Designing a minibinder against a Terrabacteria group ribosomal-protein-alanine N-acetyltransferase

Target sequence: MSYKFEKMTQKEAEEIAYGWHYDGEYAFYNMEADKEDLAEFLDPQFRGETVFTALKEEAVAGFFSISRSDDGVCEIGLGMRPDLTGNGKGTDFLKDGLSFVINQFKPNKITLSVAAFNQRAIKVYMKNGFTAIDKFMQDTNGGTYEFLRMEYNVE

Starting binder sequence: MKITTFEEAMAYARQRQREMKGKPLKAARAVFKEVRELLKDTFTDEELTEILQSLPFISPKDSHL

Predicted starting complex, target first:
Amino acid sequence: MSYKFEKMTQKEAEEIAYGWHYDGEYAFYNMEADKEDLAEFLDPQFRGETVFTALKEEAVAGFFSISRSDDGVCEIGLGMRPDLTGNGKGTDFLKDGLSFVINQFKPNKITLSVAAFNQRAIKVYMKNGFTAIDKFMQDTNGGTYEFLRMEYNVE
Amino acid sequence: MKITTFEEAMAYARQRQREMKGKPLKAARAVFKEVRELLKDTFTDEELTEILQSLPFISPKDSHL
């Protein structure tokens, strides 16, 4: 069974924003942890047609956000439902999402940014063809955190 | 200058996108809010959504497996 992607509905956005809570240090990824992230995720004009819900067996399993540049680069964000994280499901989720992005938008390159502490996610990205290209500091969650920028070159 | 057509609005949004390349997330957020405020009384919500989605914007926090 593969993941299916659809434009995120407002109901799905609200379920994710208010219902998804991660354990321990991964509470960093709670949408409620940053008021601007929360407000933007809940704003249908902000999401537009660029945020997609990933369904598995017709249940919400994750999401992908896609930002397209006019130079053929797609920057993505993504997240899995909390109970699915850390359970060996990340590779299939990532592969299906990348296939969707490539088929839908035909980019030359896909990039993402990941918090430096999240070694679990970084290992999945690296195993699946992403390489680190930069580090930067970003204000979020009321603090400043180091992020790793990674890229995937599309054949 | 007054933006009155969808084509003019799309061109303006793409220009602002290019101006934000390489700038911090805070700047991109400010541009999104500015463009939305500028155009909200001229275009339908559907048109405005399409115009605004051309502005690049991913929170780097969203990358969790």

All structures and binding effects described here come from computed predictions, not from measurements.

1. Problem: Are F32A and K33Y, in the binder's second helix, predicted to favour binding? Solution: No, they are strongly unfavourable, and the starting design remains the baseline. Originally, Phe32 rests against target Phe46 and Lys33 forms a salt bridge with target Glu36. The mutant removes both the ring and the charge and cannot be placed reliably on the target, so neither substitution can be singled out.

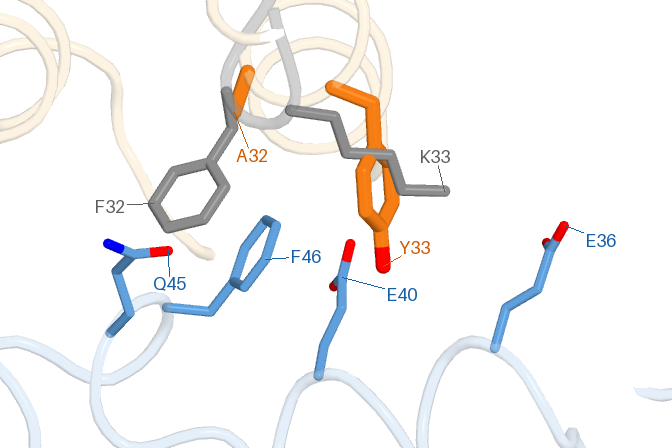
F32A and K33Y beside target Glu36, Glu40, Gln45 and Phe46, with old side chains gray, new ones orange and target residues blue. Throughout, dashed lines are the polar contacts of just the one model drawn; a bond that most other predictions lack is treated as absent in the text.

2. Problem: Does L48Q, in the third helix, make this a better binder? Solution: No, it is predicted to be about the same, so the baseline stays. Leu48 only grazes target Gln45. Gln48 hydrogen-bonds to it, and binder Leu52 now touches it too. Such a bond may gain little over bonding to water.

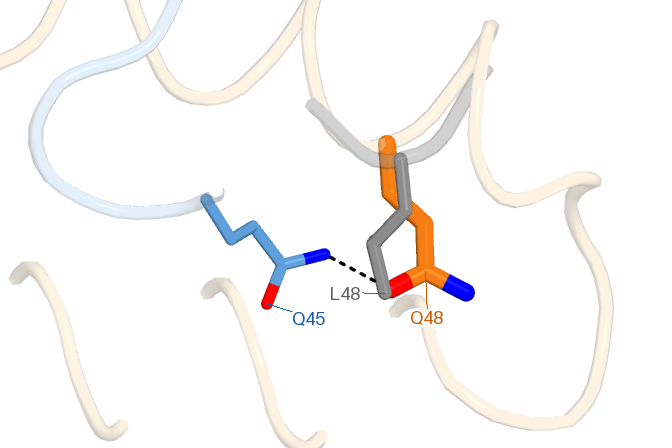
L48Q beside target Gln45.

3. Problem: Does F57K, in the loop after the third helix, improve predicted binding? Solution: Yes, and this mutant becomes the baseline. Phe57 lies against target Phe46, and its backbone hydrogen-bonds to target Ser67. Lys57 gives up that bond and hardly reaches Phe46, while binder Gln53 gains contact with target Thr50. These contacts do not explain the improvement, though a positive charge may suit this acidic target.

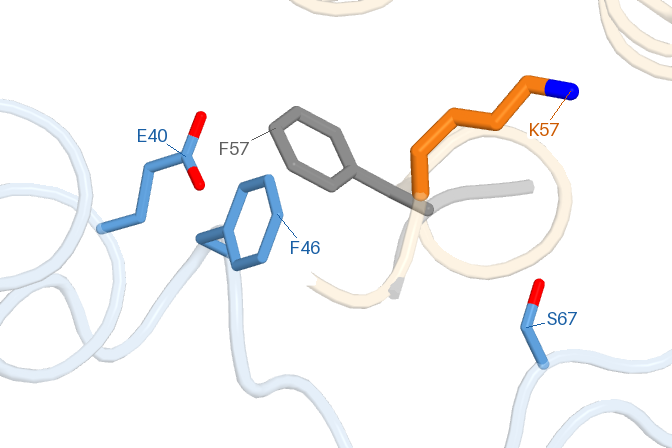
F57K with target Glu40, Phe46 and Ser67.

4. Problem: Is D62M, in the binder's short strand, a favourable change for binding? Solution: No, the prediction is strongly unfavourable. Asp62 sits against target Gly77, whereas the longer Met62 reaches target Phe41 and Phe63; both keep a backbone hydrogen bond to target Leu78. Binder Lys21 loses its salt bridge to target Asp71, and binder Ser63 loses its packing with target Tyr125. Fitting methionine into this baseline may shift the binder.

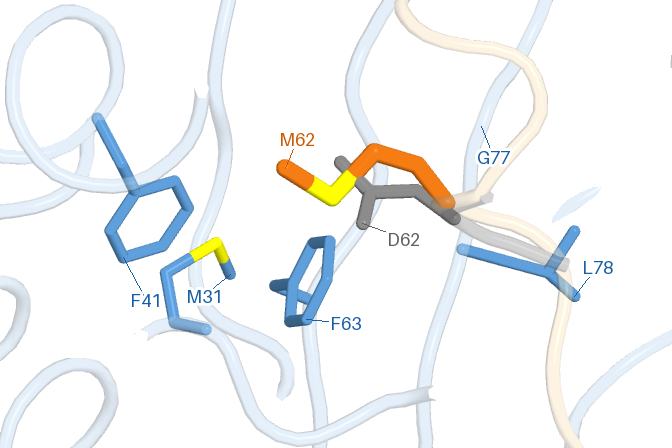
D62M with target Met31, Phe41, Phe63, Gly77 and Leu78.

5. Problem: Does K61R, just before the strand, make a better binder? Solution: No, a worse one, as modelled. Lys61 lies against target Phe28 and Tyr29, pairs with Asp37 and hydrogen-bonds to Asn141. Arg61 keeps the salt bridge and bonds to the target backbone from Phe28 to Met31, but loses Asn141. Binder Ile58 and Ser63 also lose packing, suggesting that the broader arginine disturbs its neighbours.

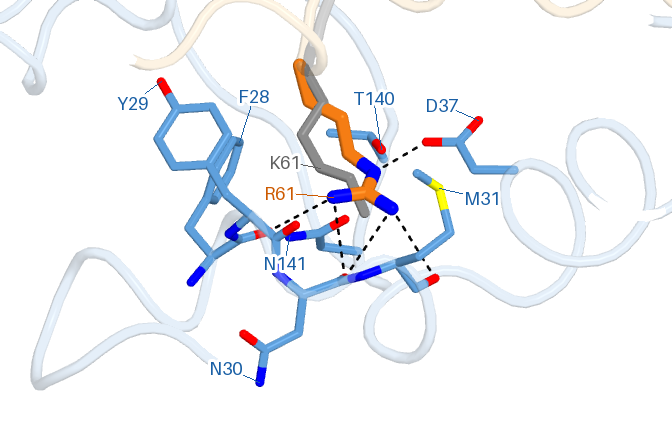
K61R with target Phe28 to Met31, Asp37 and Asn141.

6. Problem: Does R29M, in the second helix, improve binding? Solution: No, it makes predicted binding much worse. Arg29 forms salt bridges with target Glu36, Asp37 and Glu40, while neutral Met29 merely rests on target Glu40 and Phe46. Binder Lys26 picks up salt bridges to target Asp34 and Asp37, but binder Leu25 leaves target Gln138. The acidic cluster apparently needs a positive charge at position 29.

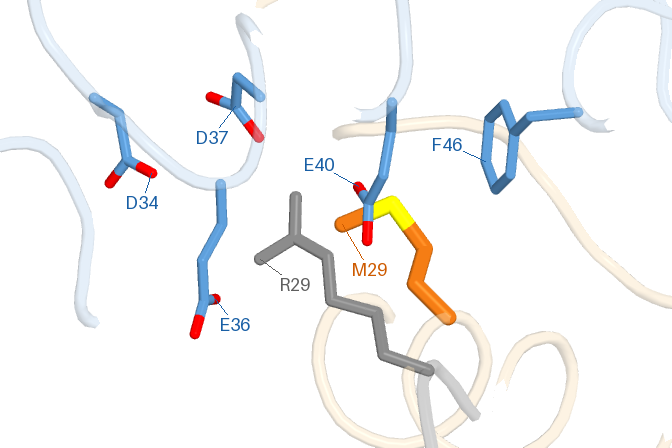
R29M with target Asp34, Glu36, Asp37, Glu40 and Phe46.

7. Problem: Are R36K, in the second helix, and H64D, in the strand, favourable for binding? Solution: No, they are computed to be highly unfavourable. In the baseline, Arg36 pairs with target Asp43, and His64 nestles against target Tyr22, Tyr26 and Tyr29 while hydrogen-bonding to Asn118. The mutant has no dependable bound position. A carboxylate among aromatic rings is a plausible cause, but R36K may contribute.

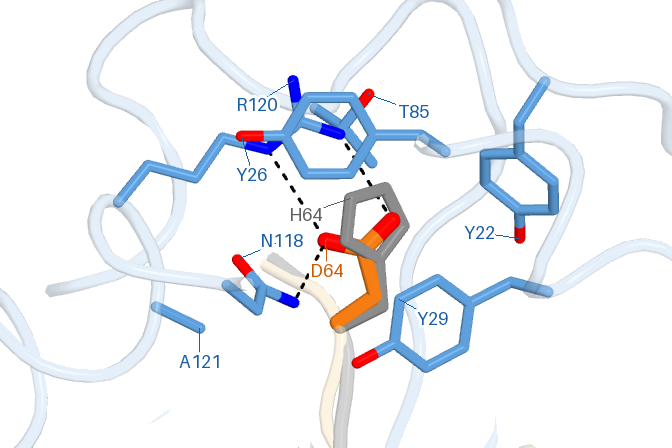
H64D with target Tyr22, Tyr26, Tyr29 and Asn118.

8. Problem: Do K61Y and L65F, on either side of the strand, make a better binder? Solution: No, the model gives a far worse one. Tyr61 touches target Asp37 but loses lysine's salt bridge and its bond to target Asn141. Phe65 keeps leucine's hydrophobic partners, including target Leu78, Met80 and Phe93, and adds Ala121. Binder Ile58 and Pro60 lose packing. The contacts cast more suspicion on K61Y, but neither substitution is tested alone.

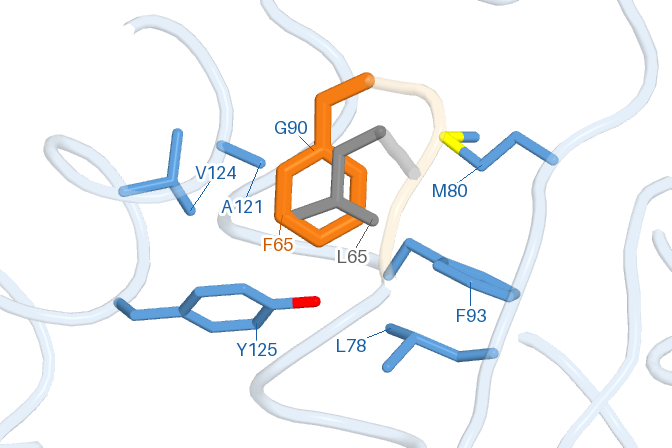
L65F with target Leu78, Met80, Phe93, Ala121, Val124 and Tyr125.

9. Problem: Does P56K, in the loop after the third helix, improve binding? Solution: Yes, according to the prediction, and it joins F57K in the baseline. Pro56 only brushes target Phe46 and Ser67. Lys56 lies against both and hydrogen-bonds to target Thr50, Ile66 and Ser67, while binder Lys57 gains a salt bridge with target Glu75. Unlike proline, lysine can donate hydrogen bonds from both backbone and side chain, which probably helps seat the loop.

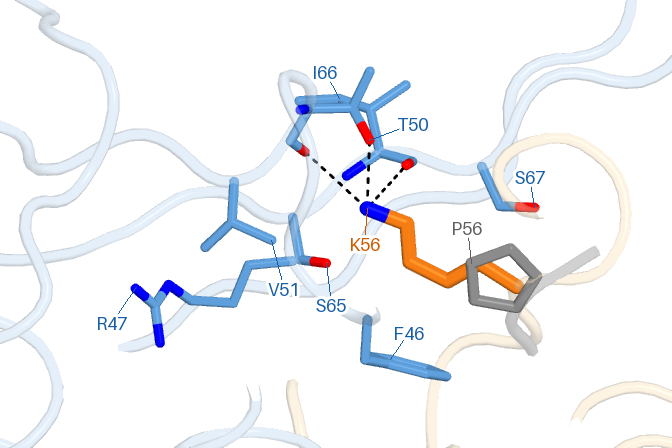
P56K with target Phe46, Thr50, Ser65, Ile66 and Ser67.

10. Problem: Are K33L and L48Q, in the second and third helices, favourable for binding? Solution: They are predicted to be neutral, neither favourable nor harmful, and are not kept. Leu33 loses lysine's salt bridge to target Glu36 and finds no lasting partner. Gln48 again hydrogen-bonds to target Gln45, which Leu48 simply touches. Since L48Q alone was also neutral, the Lys33 bridge appears dispensable.

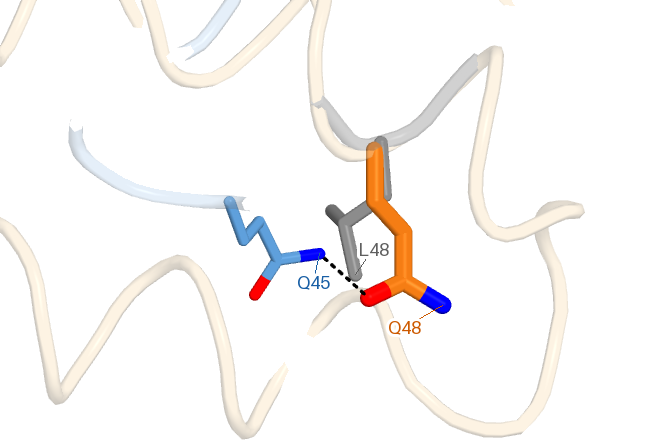
L48Q next to target Gln45.

11. Problem: Do D62M and H64F, both in the strand, make a better binder? Solution: Yes, they are predicted to, and both enter the baseline. Position 62 trades target Phe63 and Gly77 for Met31. Phe64 loses histidine's contacts with target Tyr26, Met80 and Asn118, keeps Tyr22 and Tyr29, and adds Phe63 and Gly79. Both retain backbone bonds to target Leu78, and their nonpolar side chains plausibly suit these surroundings. D62M alone fared badly, so its value seems to depend on context, but the baseline has also gained Lys56 and H64F is never tested alone.

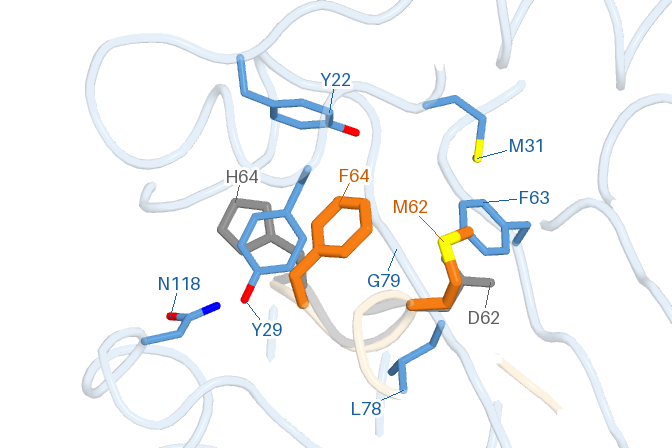
D62M and H64F with target Tyr22, Tyr29, Met31, Phe63, Leu78 and Gly79.

12. Problem: Does F32Y, in the second helix, improve binding? Solution: No, predicted binding is much worse. Phe32 packs against target Phe46, and with tyrosine no convincing complex emerges. The added hydroxyl may lack room or a polar partner. Together with the earlier mutant containing Ala32, this suggests a close fit around phenylalanine.

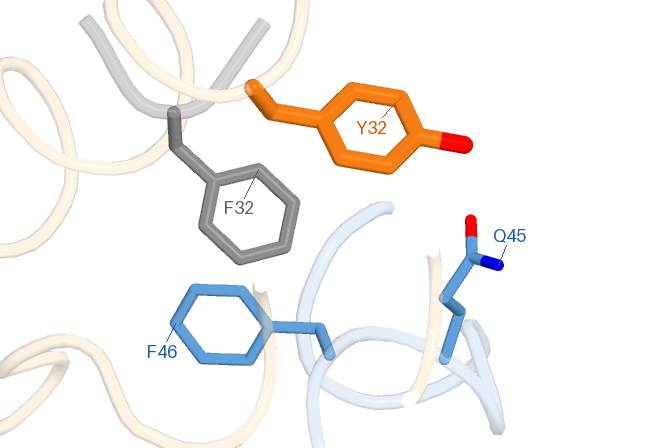
F32Y, overlaid on the earlier design's pose, with target Gln45 and Phe46.

13. Problem: Is Q17V, in the first helix, a favourable change for binding? Solution: No, it is computed to be unfavourable. Gln17 hydrogen-bonds to the backbone of target Arg68 and touches Ser69. Short, nonpolar Val17 makes no consistent contact, and binder Lys56 swaps bonds to target Thr50, Ser65 and Ile66 for bonds to Phe46 and Arg47. Glutamine's reach probably helps hold the binder in position.

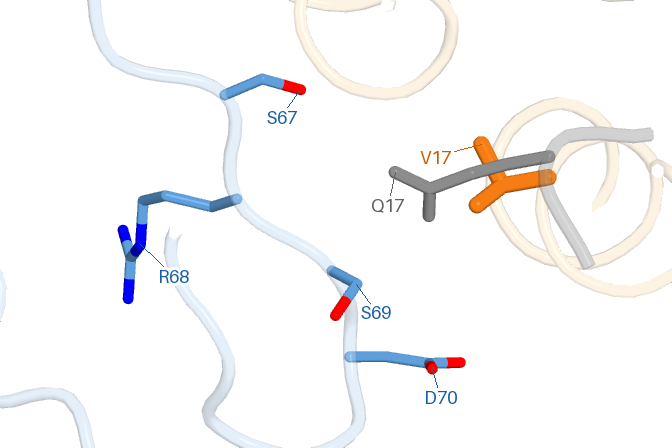
Q17V with target Ser67, Arg68, Ser69 and Asp70.

14. Problem: Do L38M, in the second helix, and S63N, in the strand, make a better binder? Solution: No, a worse one is predicted. Neither Leu38 nor Met38 steadily touches the target. Ser63 hydrogen-bonds to target Ser113 and Tyr125; Asn63 keeps Ser113 but trades Tyr125 for Ile76 and Val114. Binder Gln17 loses its contacts, and Arg14 replaces Arg18 in pairing with target Asp70. Either the larger asparagine or altered helix packing could cause this shift.

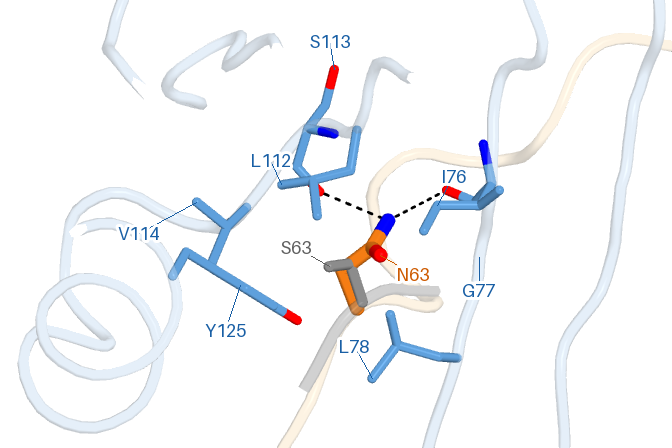
S63N with target Ile76, Ser113, Val114 and Tyr125.

15. Problem: Does P60N, in the loop leading to the strand, improve binding? Solution: No, it makes modelled binding far worse. Pro60 fits against target Ser113, Phe136, Gln138 and Phe147, while Asn60 retains only Ser113. Neighbouring Lys61 also loses its hydrogen bond to the backbone of target Phe28. Proline probably provides both a nonpolar face for the aromatic rings and a stiff loop.

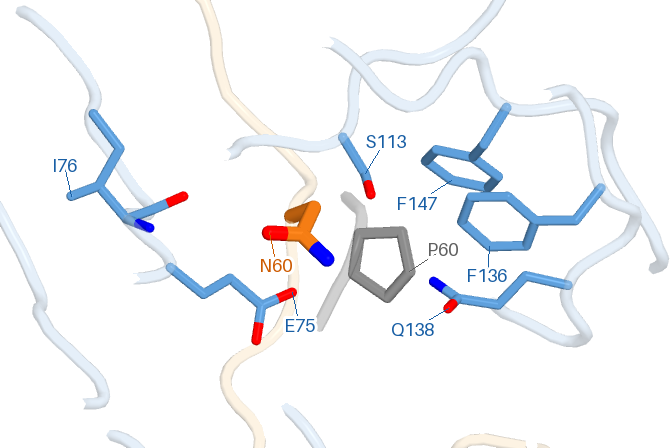
P60N with target Ser113, Phe136, Gln138 and Phe147.

16. Problem: Is K61E, just before the strand, favourable for binding? Solution: No, the prediction is unfavourable. Glu61 hydrogen-bonds to target Thr140 and Asn141, but replaces lysine's salt bridge to target Asp37 with a negative charge close to both Asp37 and Asp34. Repulsion is the likely cost. Since arginine also fared worse, the site seems to prefer lysine's slim shape as well as its charge.

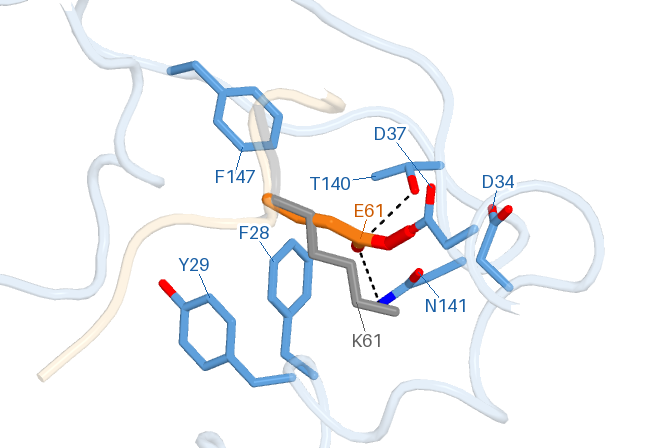
K61E with target Phe28, Asp34, Asp37, Thr140 and Asn141.

17. Problem: Does I58F, in the loop after the third helix, make a better binder? Solution: No, it is expected to be far worse. Ile58 fits against target Ser65, Ile66, Ser67, Glu75 and Ile76. Phe58 contacts target Phe46 and Val51 instead, and binder Gln17 and Arg18 lose their hold on target Arg68 to Asp70. The ring appears too bulky for isoleucine's niche.

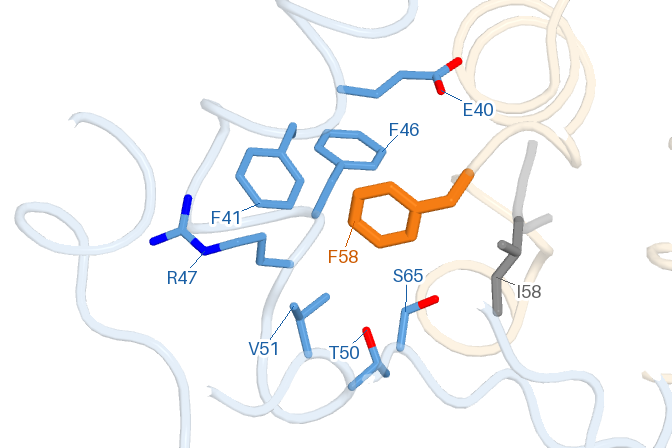
I58F with target Phe46, Thr50, Val51 and Ser65.

18. Problem: Does L65A, at the binder's C-terminus, improve binding? Solution: No, predicted binding drops sharply. Leu65 fills a pocket lined by target Leu78, Met80, Gly90, Phe93, Val124 and Tyr125. Ala65 merely skims target Thr85 and Arg120, and binder Phe64 loses contact with target Phe63. A methyl group is probably too small to anchor the tail.

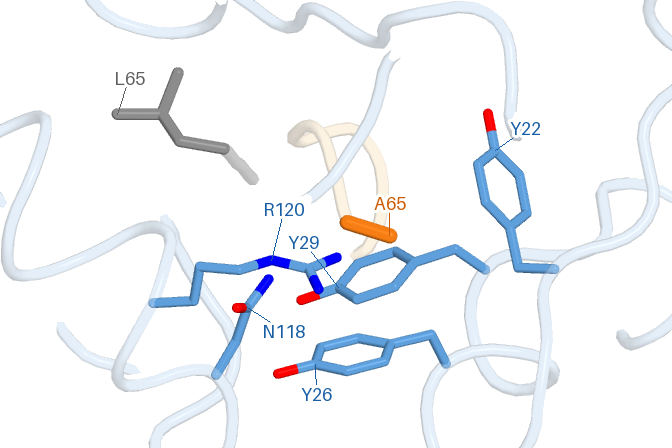
L65A, with the old binder overlaid on the new pose, and target Tyr22, Tyr26, Tyr29, Asn118 and Arg120.

19. Problem: Are F32Y, in the second helix, and S63N, in the strand, favourable together? Solution: No, they are predicted to be very unfavourable. The baseline has Phe32 against target Phe46 and Ser63 bonded to target Ser113 and Tyr125, but the mutant's placement is too uncertain to assign contacts. F32Y alone has the same effect, so this says little about Asn63.

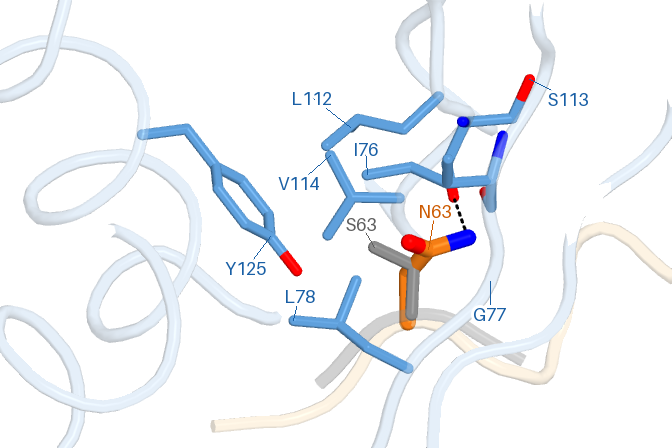
S63N with target Ile76, Leu78, Ser113, Val114 and Tyr125.

The best design is mutant 11, carrying P56K, F57K, D62M and H64F. It is predicted to bind far better than the starting design, and its interface is modelled with confidence.

Final binder sequence: MKITTFEEAMAYARQRQREMKGKPLKAARAVFKEVRELLKDTFTDEELTEILQSLKKISPKMSFL

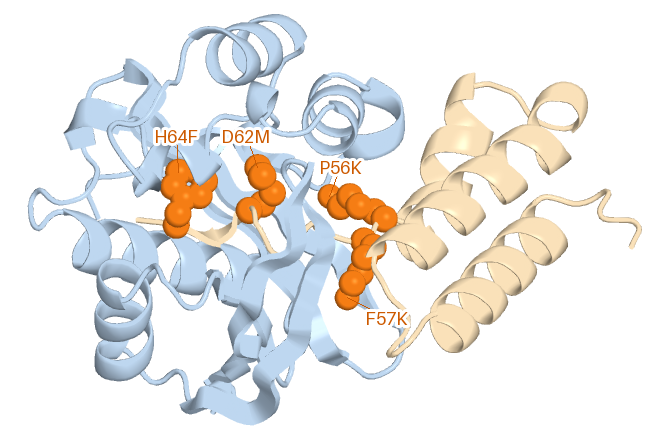
The final complex, with the target pale blue, the binder pale orange and side chains that differ from the start as orange spheres.

For this target, the predictions favour a binder whose loop and tail carry much of the interface. They favour compact Ile58 beside target Ser65 and Ile76, Pro60 against target Phe136 and Phe147, and a sizeable hydrophobic residue such as Leu65 in the target's Leu78 and Phe93 pocket. Met62 and Phe64 are supported as a pair, with their backbones bonded to target Leu78, and Ser63 is best left small, though that evidence is indirect.

The predictions also favour well-placed positive side chains: Arg29 at target Glu36, Asp37 and Glu40, Lys61 at target Asp37, Lys57 near target Glu75, and Lys56 donating hydrogen bonds around target Thr50 and Ile66. On the helices, they prefer Phe32 against target Phe46 and a long polar Gln17 reaching the backbone of target Arg68. Positions 33 and 48 look more tolerant.

The changes they disfavour are removing the charge at 29, replacing lysine at 61 even with arginine, adding a hydroxyl at 32, enlarging 58, putting asparagine at 60, shortening 17 or 65, and introducing Met62 on its own.